# Reading a Regulator's Surface Through a Nanobody

The surface covered here belongs to an XRE family transcriptional regulator from Bacteroidaceae, possibly just one domain of it. Such regulators typically bind DNA through a helix-turn-helix fold. Throughout this document, both the structures and the effects on binding are computed, not measured.

Target: MDLKVKDLIKQKGMTMQQFAEMLGVTRDTLTRNINGNPTLETLERIANALEVDIAELFVRNTPDSEVNGYVKVKGTLYEVHSFEDLRKLLEMDV

Starting nanobody: QVQLQESGGGLVQAGGSLRLSCAASGTISKFYAMGWYRQAPGKERELVAGIYSRGNTLYADSVKSRFTISRDNAKNTVYLQMNSLKPEDTAVYYCAAFEAGPSGNSYWGQGTQVTVSS

Co-folded model of the target and the binder:
């Protein structure tokens, strides 16, 4: 199980020590959780504190999305991940 | 440079309620997280409740459904509503705030005593 929690913490501009304090655990405990096989409850606490979906904690072993990017339509920004997403945007009644 | 001031602690009978306040001397919207922690004699400090930049909250299992953390950005204040208090909630309660960013700081209040008698 590969987790990208360290990268997410860094993206939020925090250290491992700061994030551990925010969770109410030691840095050593946080490190063991990130490098081991934490419980679902532990992963939910981490994801909640990072304000991300739990799925975002995992390193995905998948190819890049067919489509990846953003399209601005009448001032609204839409994130797209597939040709289906693009097709839906073309079919919008805006 | 930010100062955190706790208030609202005291002595209360079991089953009672208290509301803790944590006033910040500066704008709290710059903090990624704020929270309440507690430490009883002979025990390690533990997280009680946290509130994060987008409003997500986290609670210790021992206080779930009894305690509620909330934030008032206009007053630069974070609150902890504590209901159905138990003797095991007796501790010094600390407010903390955490800055995001490469050189972000952690700030802690001086603590306020909460004592729950049976």
């Amino acid at each position: 199980m590969d987790l990208k929690v360290k990268d997410l913490i860094k993206q939020k501009g925090m250290t491992m020590q700061q994030f551990a304090e925010m969770l109410g655990v030691t840095r050593d405990t946080l490190t063991r959780n990130i490098n081991g096989n934490p419980t679902l409850e532990t992963l939910e606490r981490i994801a909640n504190a990072l304000e991300v979906d739990i799925a975002e904690l995992f390193v995905r072993n998948t190819p890049d999305s067919e489509v990846n990017g953003y399209v601005k339509v009448k001032g609204t920004l839409y994130e797209v991940h597939s040709f289906e997403d693009l097709r839906k945007l073309l079919e919008m009644d805006v | 440079q930010v100062q955190l001031q706790e208030s609202g602690g005291g002595l209360v009978q079991a089953g009672g309620s208290l509301r803790l306040s944590c006033a910040a001397s500066g704008t709290i919207s710059k903090f990624y997280a704020m929270g309440w922690y507690r430490q009883a004699p002979g025990k390690e400090r533990e997280l009680v409740a946290g509130i994060y930049s987008r409003g997500n909250t986290l609670y210790a299992d021992s206080v779930k459904s009894r305690f509620t953390i909330s934030r008032d950005n206009a007053k630069n204040t974070v609150y902890l509503q504590m209901n159905s208090l138990k003797p095991e909630d007796t501790a010094v309660y600390y407010c903390a705030a955490f800055e995001a960013g490469p050189s972000g700081n952690s700030y802690w209040g001086q603590g306020t005593q909460v004592t729950v008698s049976s």

Residues are numbered sequentially along each chain. The covered patch mixes characters: target Met14, Met22, Leu23 and Ala49 offer oily contact, Lys12 and Arg45 carry positive charge, and Glu21, Glu41, Glu44 and Glu51 carry negative charge. The starting nanobody is the first parent. A mutation that raises predicted affinity gives a new parent; otherwise the parent stays.

## The second loop, near Glu51 and Met22

Binder Arg54, in CDR2, lies against target Glu51 and hydrogen-bonds to it through its backbone, while its positive charge sits near target Lys12. What does Arg54Lys do? Predicted affinity increases, and Lys54 joins the parent. Yet the listed contacts are unchanged, including the nearby like charge, so they do not explain the gain.

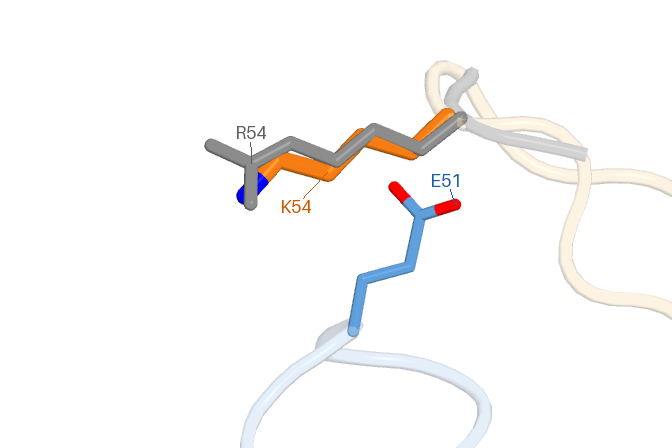
Arg54Lys, with the old side chain gray, the new one orange and the target's Glu51 blue. Dashes in these pictures mark polar contacts in a single prediction; only those that persist from model to model count as bonds in the text.

Nearby in CDR2, binder Tyr52 rests against target Met22, Ala49 and Glu51, and its side chain hydrogen-bonds to the backbone of Met22. Could a small polar residue, Tyr52Asn, serve instead? It is expected to hurt badly. The model finds no dependable placement for the variant, so its new contacts cannot be read. Loss of the broad aromatic ring is a likely reason.

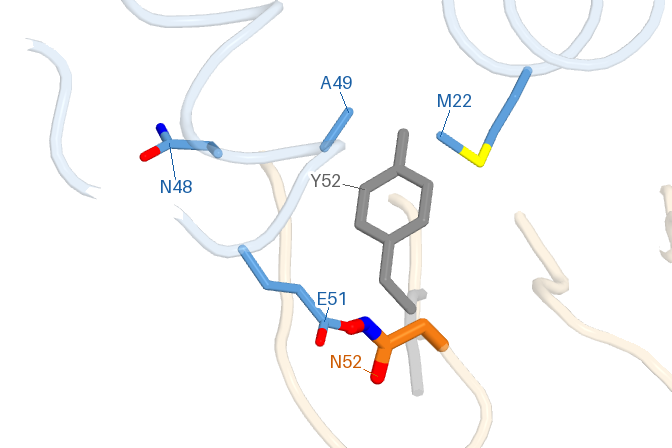
Tyr52Asn, with target residues Met22, Asn48, Ala49 and Glu51.

What if the ring stays but its hydroxyl goes, alongside two CDR1 changes: Phe31Tyr/Ala33Thr/Tyr52Phe? In the parent, Phe31 has no steady target contact, Ala33 touches Met22, and Tyr52 has the contacts just described. Predicted affinity decreases sharply. Again no reliable arrangement emerges, and the three mutations cannot be told apart.

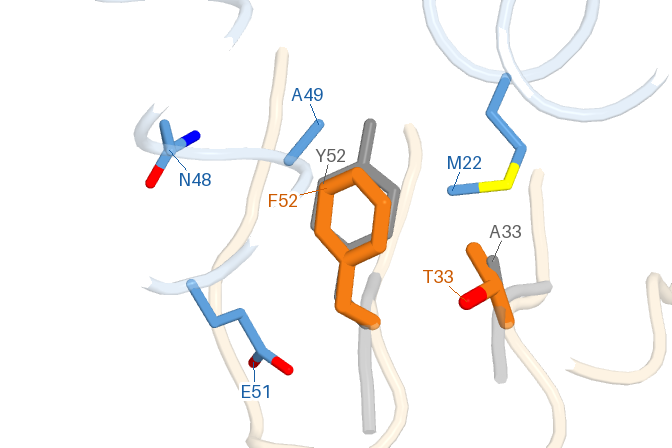
Tyr52Phe and Ala33Thr laid onto the earlier design's pose, with target residues Met22, Asn48, Ala49 and Glu51.

Next, consider Ala33Pro/Asn56Tyr/Ser106Glu. Ala33 touches target Met22. Asn56, in CDR2, hydrogen-bonds to both the side chain and backbone of Asn48 and lies along Glu51, which its own backbone also hydrogen-bonds. Ser106, in CDR3, only grazes Gln18 and Glu21. Does the trio help? It is expected to hurt severely, with no trustworthy placement. Glu106 would bring negative charge near target Glu21, a possible problem, but its share is unknown.

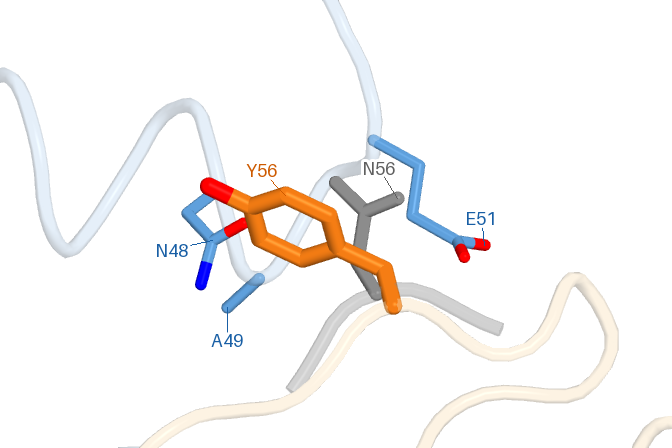
Asn56Tyr laid onto the earlier design's pose, with target residues Asn48, Ala49 and Glu51.

## Between the second and third loops

How much does Asn56's hydrogen bonding matter if its neighbors change too? The variant is Asn56Ile/Leu58Phe/Gly101Asp. Leu58 lies against target Leu23 and Arg45, and Gly101, in CDR3, shares a backbone-to-backbone hydrogen bond with Gly13. Predicted affinity is essentially unchanged, so the parent stays. Ile56 keeps contact with Asn48 and Glu51 but loses the hydrogen bonds; Phe58 keeps only Arg45; Asp101 keeps its backbone bond. Gains and losses may offset one another, though the grouping hides each share.

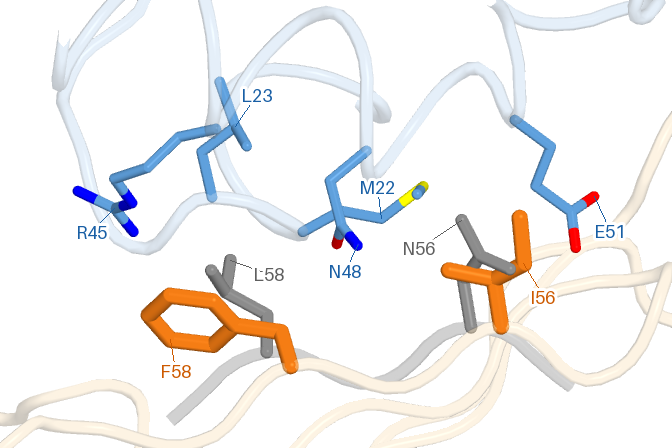
Asn56Ile and Leu58Phe, with target residues Met22, Leu23, Arg45, Asn48 and Glu51.

Binder Ser106 skims target Gln18 and Glu21. Would a long positive side chain, Ser106Arg, reach Glu21 to advantage? Predicted affinity decreases. The modelled interface is too uncertain to show where Arg106 goes. Opposite charge alone is evidently not enough; the much larger side chain may crowd this spot.

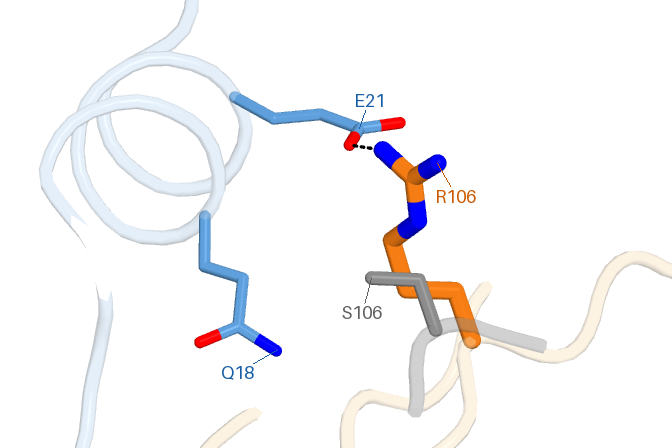
Ser106Arg, with target residues Gln18 and Glu21.

Binder Phe98, also in CDR3, rests against target Glu21 and Met22. Can another oily residue replace it, as in Phe98Leu? This is expected to hurt. No dependable contacts can be listed for Leu98, but it lacks the flat aromatic ring, which may be what Met22 favors.

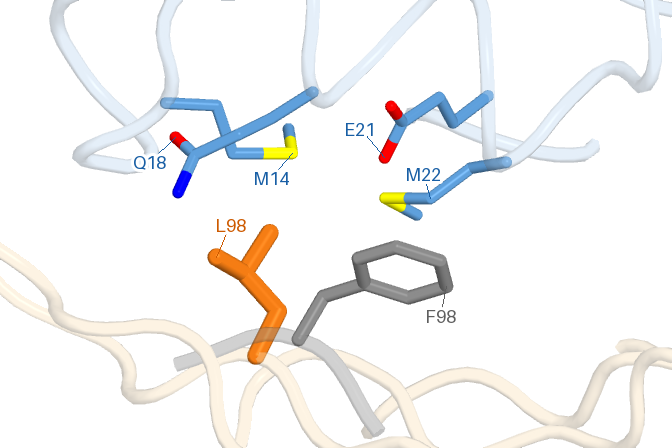
Phe98Leu, with target residues Met14, Gln18, Glu21 and Met22.

What about charge at position 58, where the parent's Leu58 touches target Leu23 and Arg45? Leu58Arg answers with a decrease in predicted affinity. The placement is unclear, but putting a second positive charge near target Arg45 is a plausible cause.

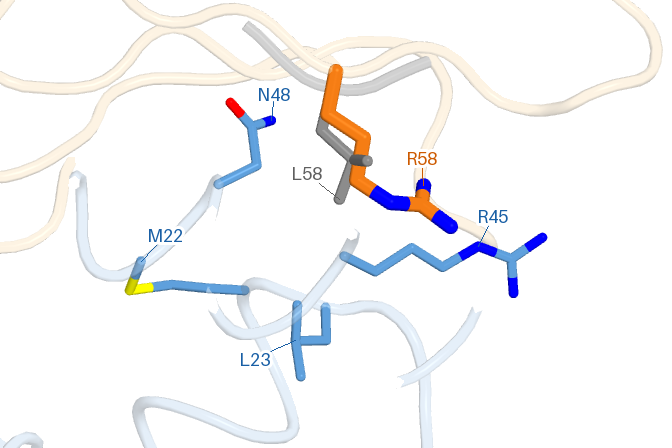
Leu58Arg, with target residues Met22, Leu23, Arg45 and Asn48.

Could several CDR3 residues change at once, as in Phe98Pro/Asn105Ser/Ser106Leu? Phe98 holds Glu21 and Met22, Asn105 brushes Gln18, and Ser106 skims Gln18 and Glu21. Predicted affinity falls steeply, without a reliable arrangement. Losing the ring at 98 may contribute, but the mutations are not separated.

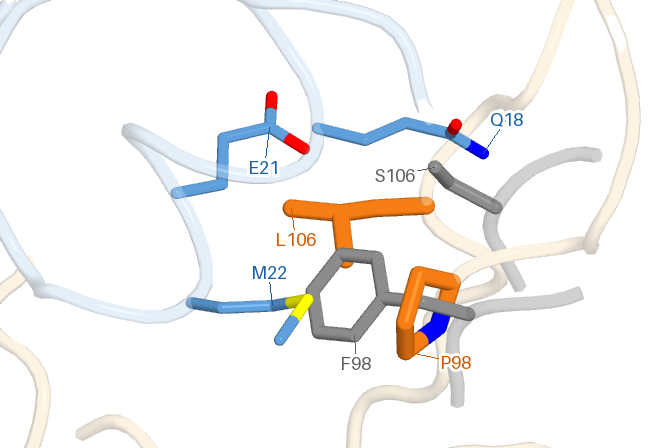
Phe98Pro and Ser106Leu laid onto the earlier design's pose, with target residues Gln18, Glu21 and Met22.

Now take one mutation from each loop: Tyr32Trp/Lys54Asn/Gly101Met. Tyr32, in CDR1, contacts target Lys12, Met14 and Met22, and its side chain hydrogen-bonds to the backbone of Ala49. Lys54 contacts Glu51, and Gly101 has its backbone bond with Gly13. Is the larger, oilier combination better? It is expected to hurt greatly. Nothing firm can be said of the new contacts, or of which mutation is to blame.

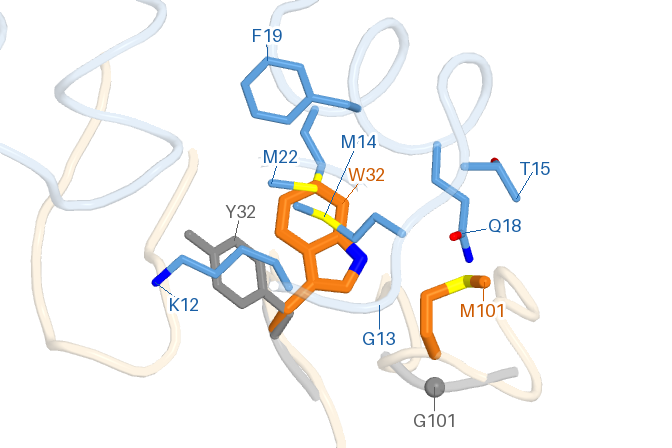
Tyr32Trp and Gly101Met laid onto the earlier design's pose, with target residues Lys12, Gly13, Met14, Thr15, Gln18, Phe19 and Met22.

## Around Asn48, Gly13 and Glu21

Consider Thr57Ile/Leu58Ile/Gly101Pro. Thr57 hydrogen-bonds to target Asn48 through its backbone, Leu58 touches Leu23 and Arg45, and Gly101 bonds backbone to backbone with Gly13. Is it worth disturbing those hydrogen bonds? Predicted affinity increases greatly, and all three mutations enter the parent. Both backbone bonds disappear and Ile57 scarcely meets Asn48, but Ile58 now touches Arg45, Asn48 and Ala49, while Pro101 lies against Lys12 and Gly13. Binder Tyr37 also shifts from Glu21 toward Met22 and Gly24. Added nonpolar contact may outweigh the lost bonds, though credit belongs to the group.

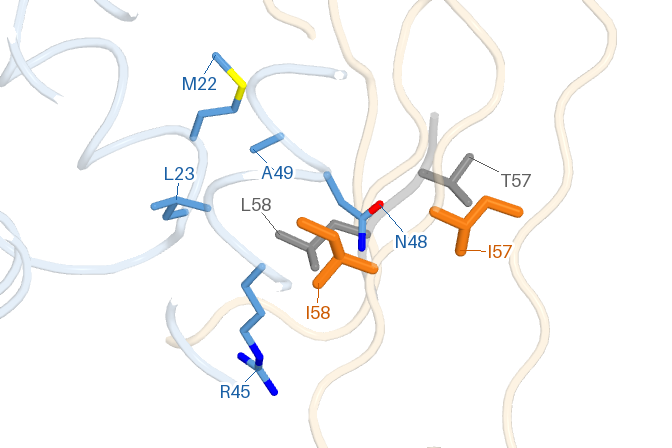
Leu58Ile and Thr57Ile, with target residues Met22, Leu23, Arg45, Asn48 and Ala49.

Does Pro101 matter within that group? Pro101Gly tests it, removing the ring that rests against target Lys12 and Gly13. Predicted affinity decreases sharply. Gly101 merely grazes both residues, although Tyr32 regains Lys12 and the backbone of Gly55 gains a hydrogen bond to Glu51. Glycine's missing side chain and greater flexibility are likely reasons.

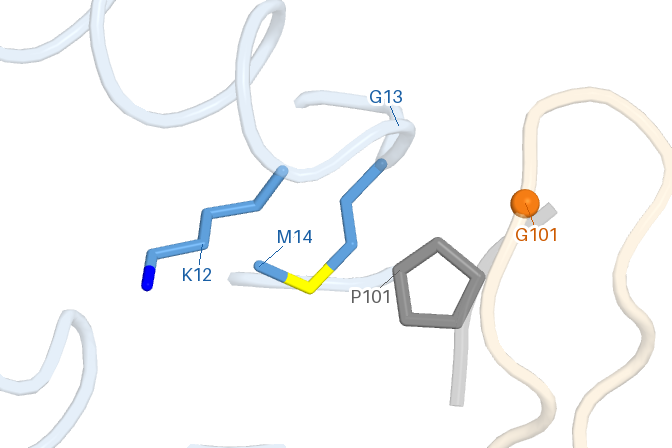
Pro101Gly, with target residues Lys12, Gly13 and Met14.

In this parent, binder Ser106 hydrogen-bonds to target Glu21. Can Ser106Asn, still polar and uncharged, do the same job? The bond survives, yet the variant is expected to hurt badly. The only listed loss is Tyr37's contact with Gly24, which hardly explains so large a drop. Asparagine's extra size may be poorly tolerated.

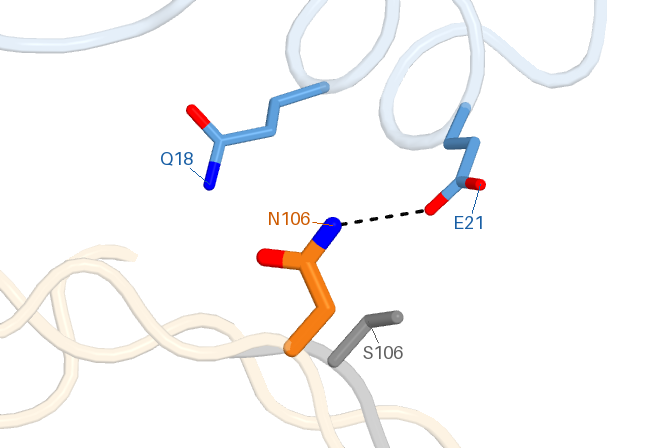
Ser106Asn, with target residues Gln18 and Glu21.

## The second loop and its neighbors

Position 52 can now be asked about in a changed setting. Tyr52 rests against target Met22, Ala49 and Glu51. Does Tyr52Phe, alone this time, matter? Predicted affinity increases, and Phe52 joins the parent. Phe52 keeps Ala49 and Glu51 but drops Met22; Tyr32 gains Glu51, Ile58 loses Ala49, and binder Asp61 no longer sits as a like charge near Glu41. Easing that repulsion may help.

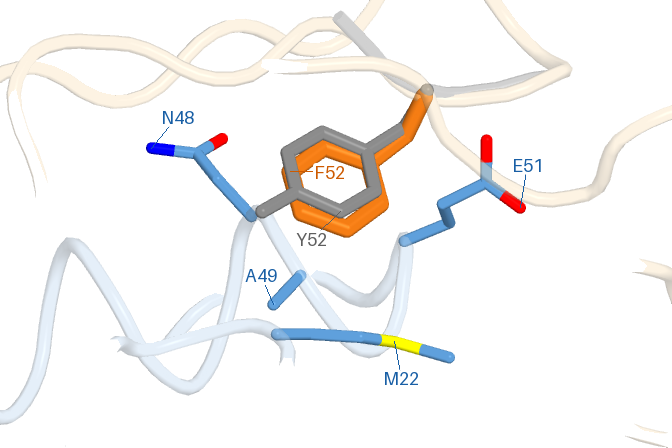
Tyr52Phe, with target residues Met22, Asn48, Ala49 and Glu51.

Can three nonpolar residues be exchanged for other nonpolar ones? In Ile58Val/Phe98Trp/Pro101Ile, the old residues touch Arg45; Glu21 and Met22; and Lys12 and Gly13, respectively. Predicted affinity plunges. Val58 just brushes Met22, Trp98 meets Gln18 and Met22, and Ile101 keeps only Gly13. Changes in side-chain size and shape may disrupt the fit, but no single mutation can be blamed.

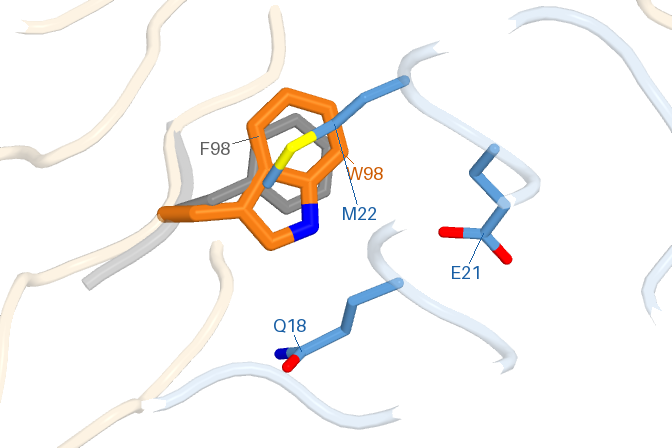
Phe98Trp, with the old binder laid onto the new pose and target residues Gln18, Glu21 and Met22.

Ile58 touches target Arg45. Does Ile58Arg fare well beside the newer neighbors? It is expected to hurt severely, and the model gives no firm placement. Positive charge facing positive charge is again the likely difficulty.

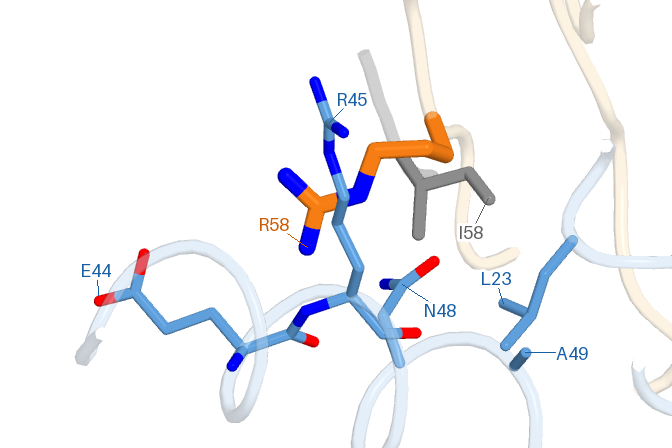
Ile58Arg, with target residues Leu23, Glu44, Arg45, Asn48 and Ala49.

Finally, binder Gly55 only grazes target Glu51. Could Gly55Phe fill more space? Predicted affinity decreases sharply. Phe55 finds no steady partner, Asn56 trades its bond to Asn48's side chain for one to its backbone, and Asp61 again nears Glu41 with like charge. A bulky, oily side chain without a partner may simply be a burden.

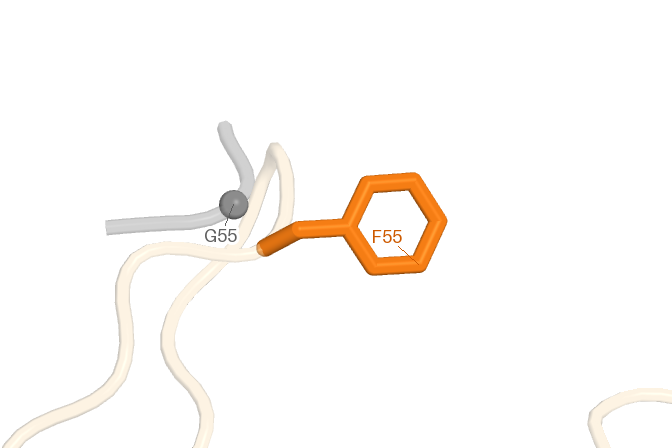
Gly55Phe, with no target residue close enough to be drawn.

The overall best is therefore the parent carrying Tyr52Phe/Arg54Lys/Thr57Ile/Leu58Ile/Gly101Pro, with predicted affinity far above the start.

Final nanobody: QVQLQESGGGLVQAGGSLRLSCAASGTISKFYAMGWYRQAPGKERELVAGIFSKGNIIYADSVKSRFTISRDNAKNTVYLQMNSLKPEDTAVYYCAAFEAPPSGNSYWGQGTQVTVSS

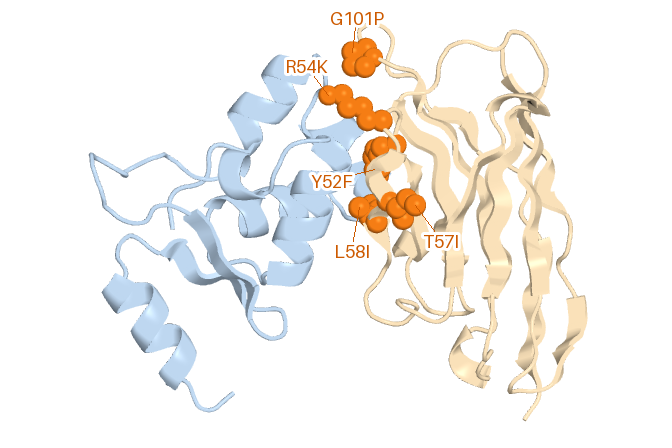
The whole final complex, target pale blue and binder pale orange, with side chains that differ from the start as orange spheres.

## What this target wants from a binder

The predictions favor an aromatic residue at binder position 52, against target Ala49 and Glu51. Phe improves on Tyr in the later parent, while Asn hurts; the early failure of a group containing Phe remains unresolved. At 58, beside Arg45, they favor an uncharged, nonpolar side chain and disfavor Arg in both settings tried.

In CDR3, Phe98 suits Met22 and Glu21 better than Leu does, while Trp and Pro were tried only in losing groups. Pro101 is clearly preferred to Gly against Lys12 and Gly13. Small, polar Ser106 suits the area near Glu21; Arg and Asn each hurt alone.

Lys is modestly supported at 54, and Gly at 55 over bulky Phe. Tyr32 links several target residues, but its replacement was never tested alone, and Ile57's own value is likewise unknown. In short, the predictions favor snug nonpolar contacts, and advise against positive charge facing Arg45, added bulk at 55 or 106, and counting hydrogen bonds as proof of a better fit.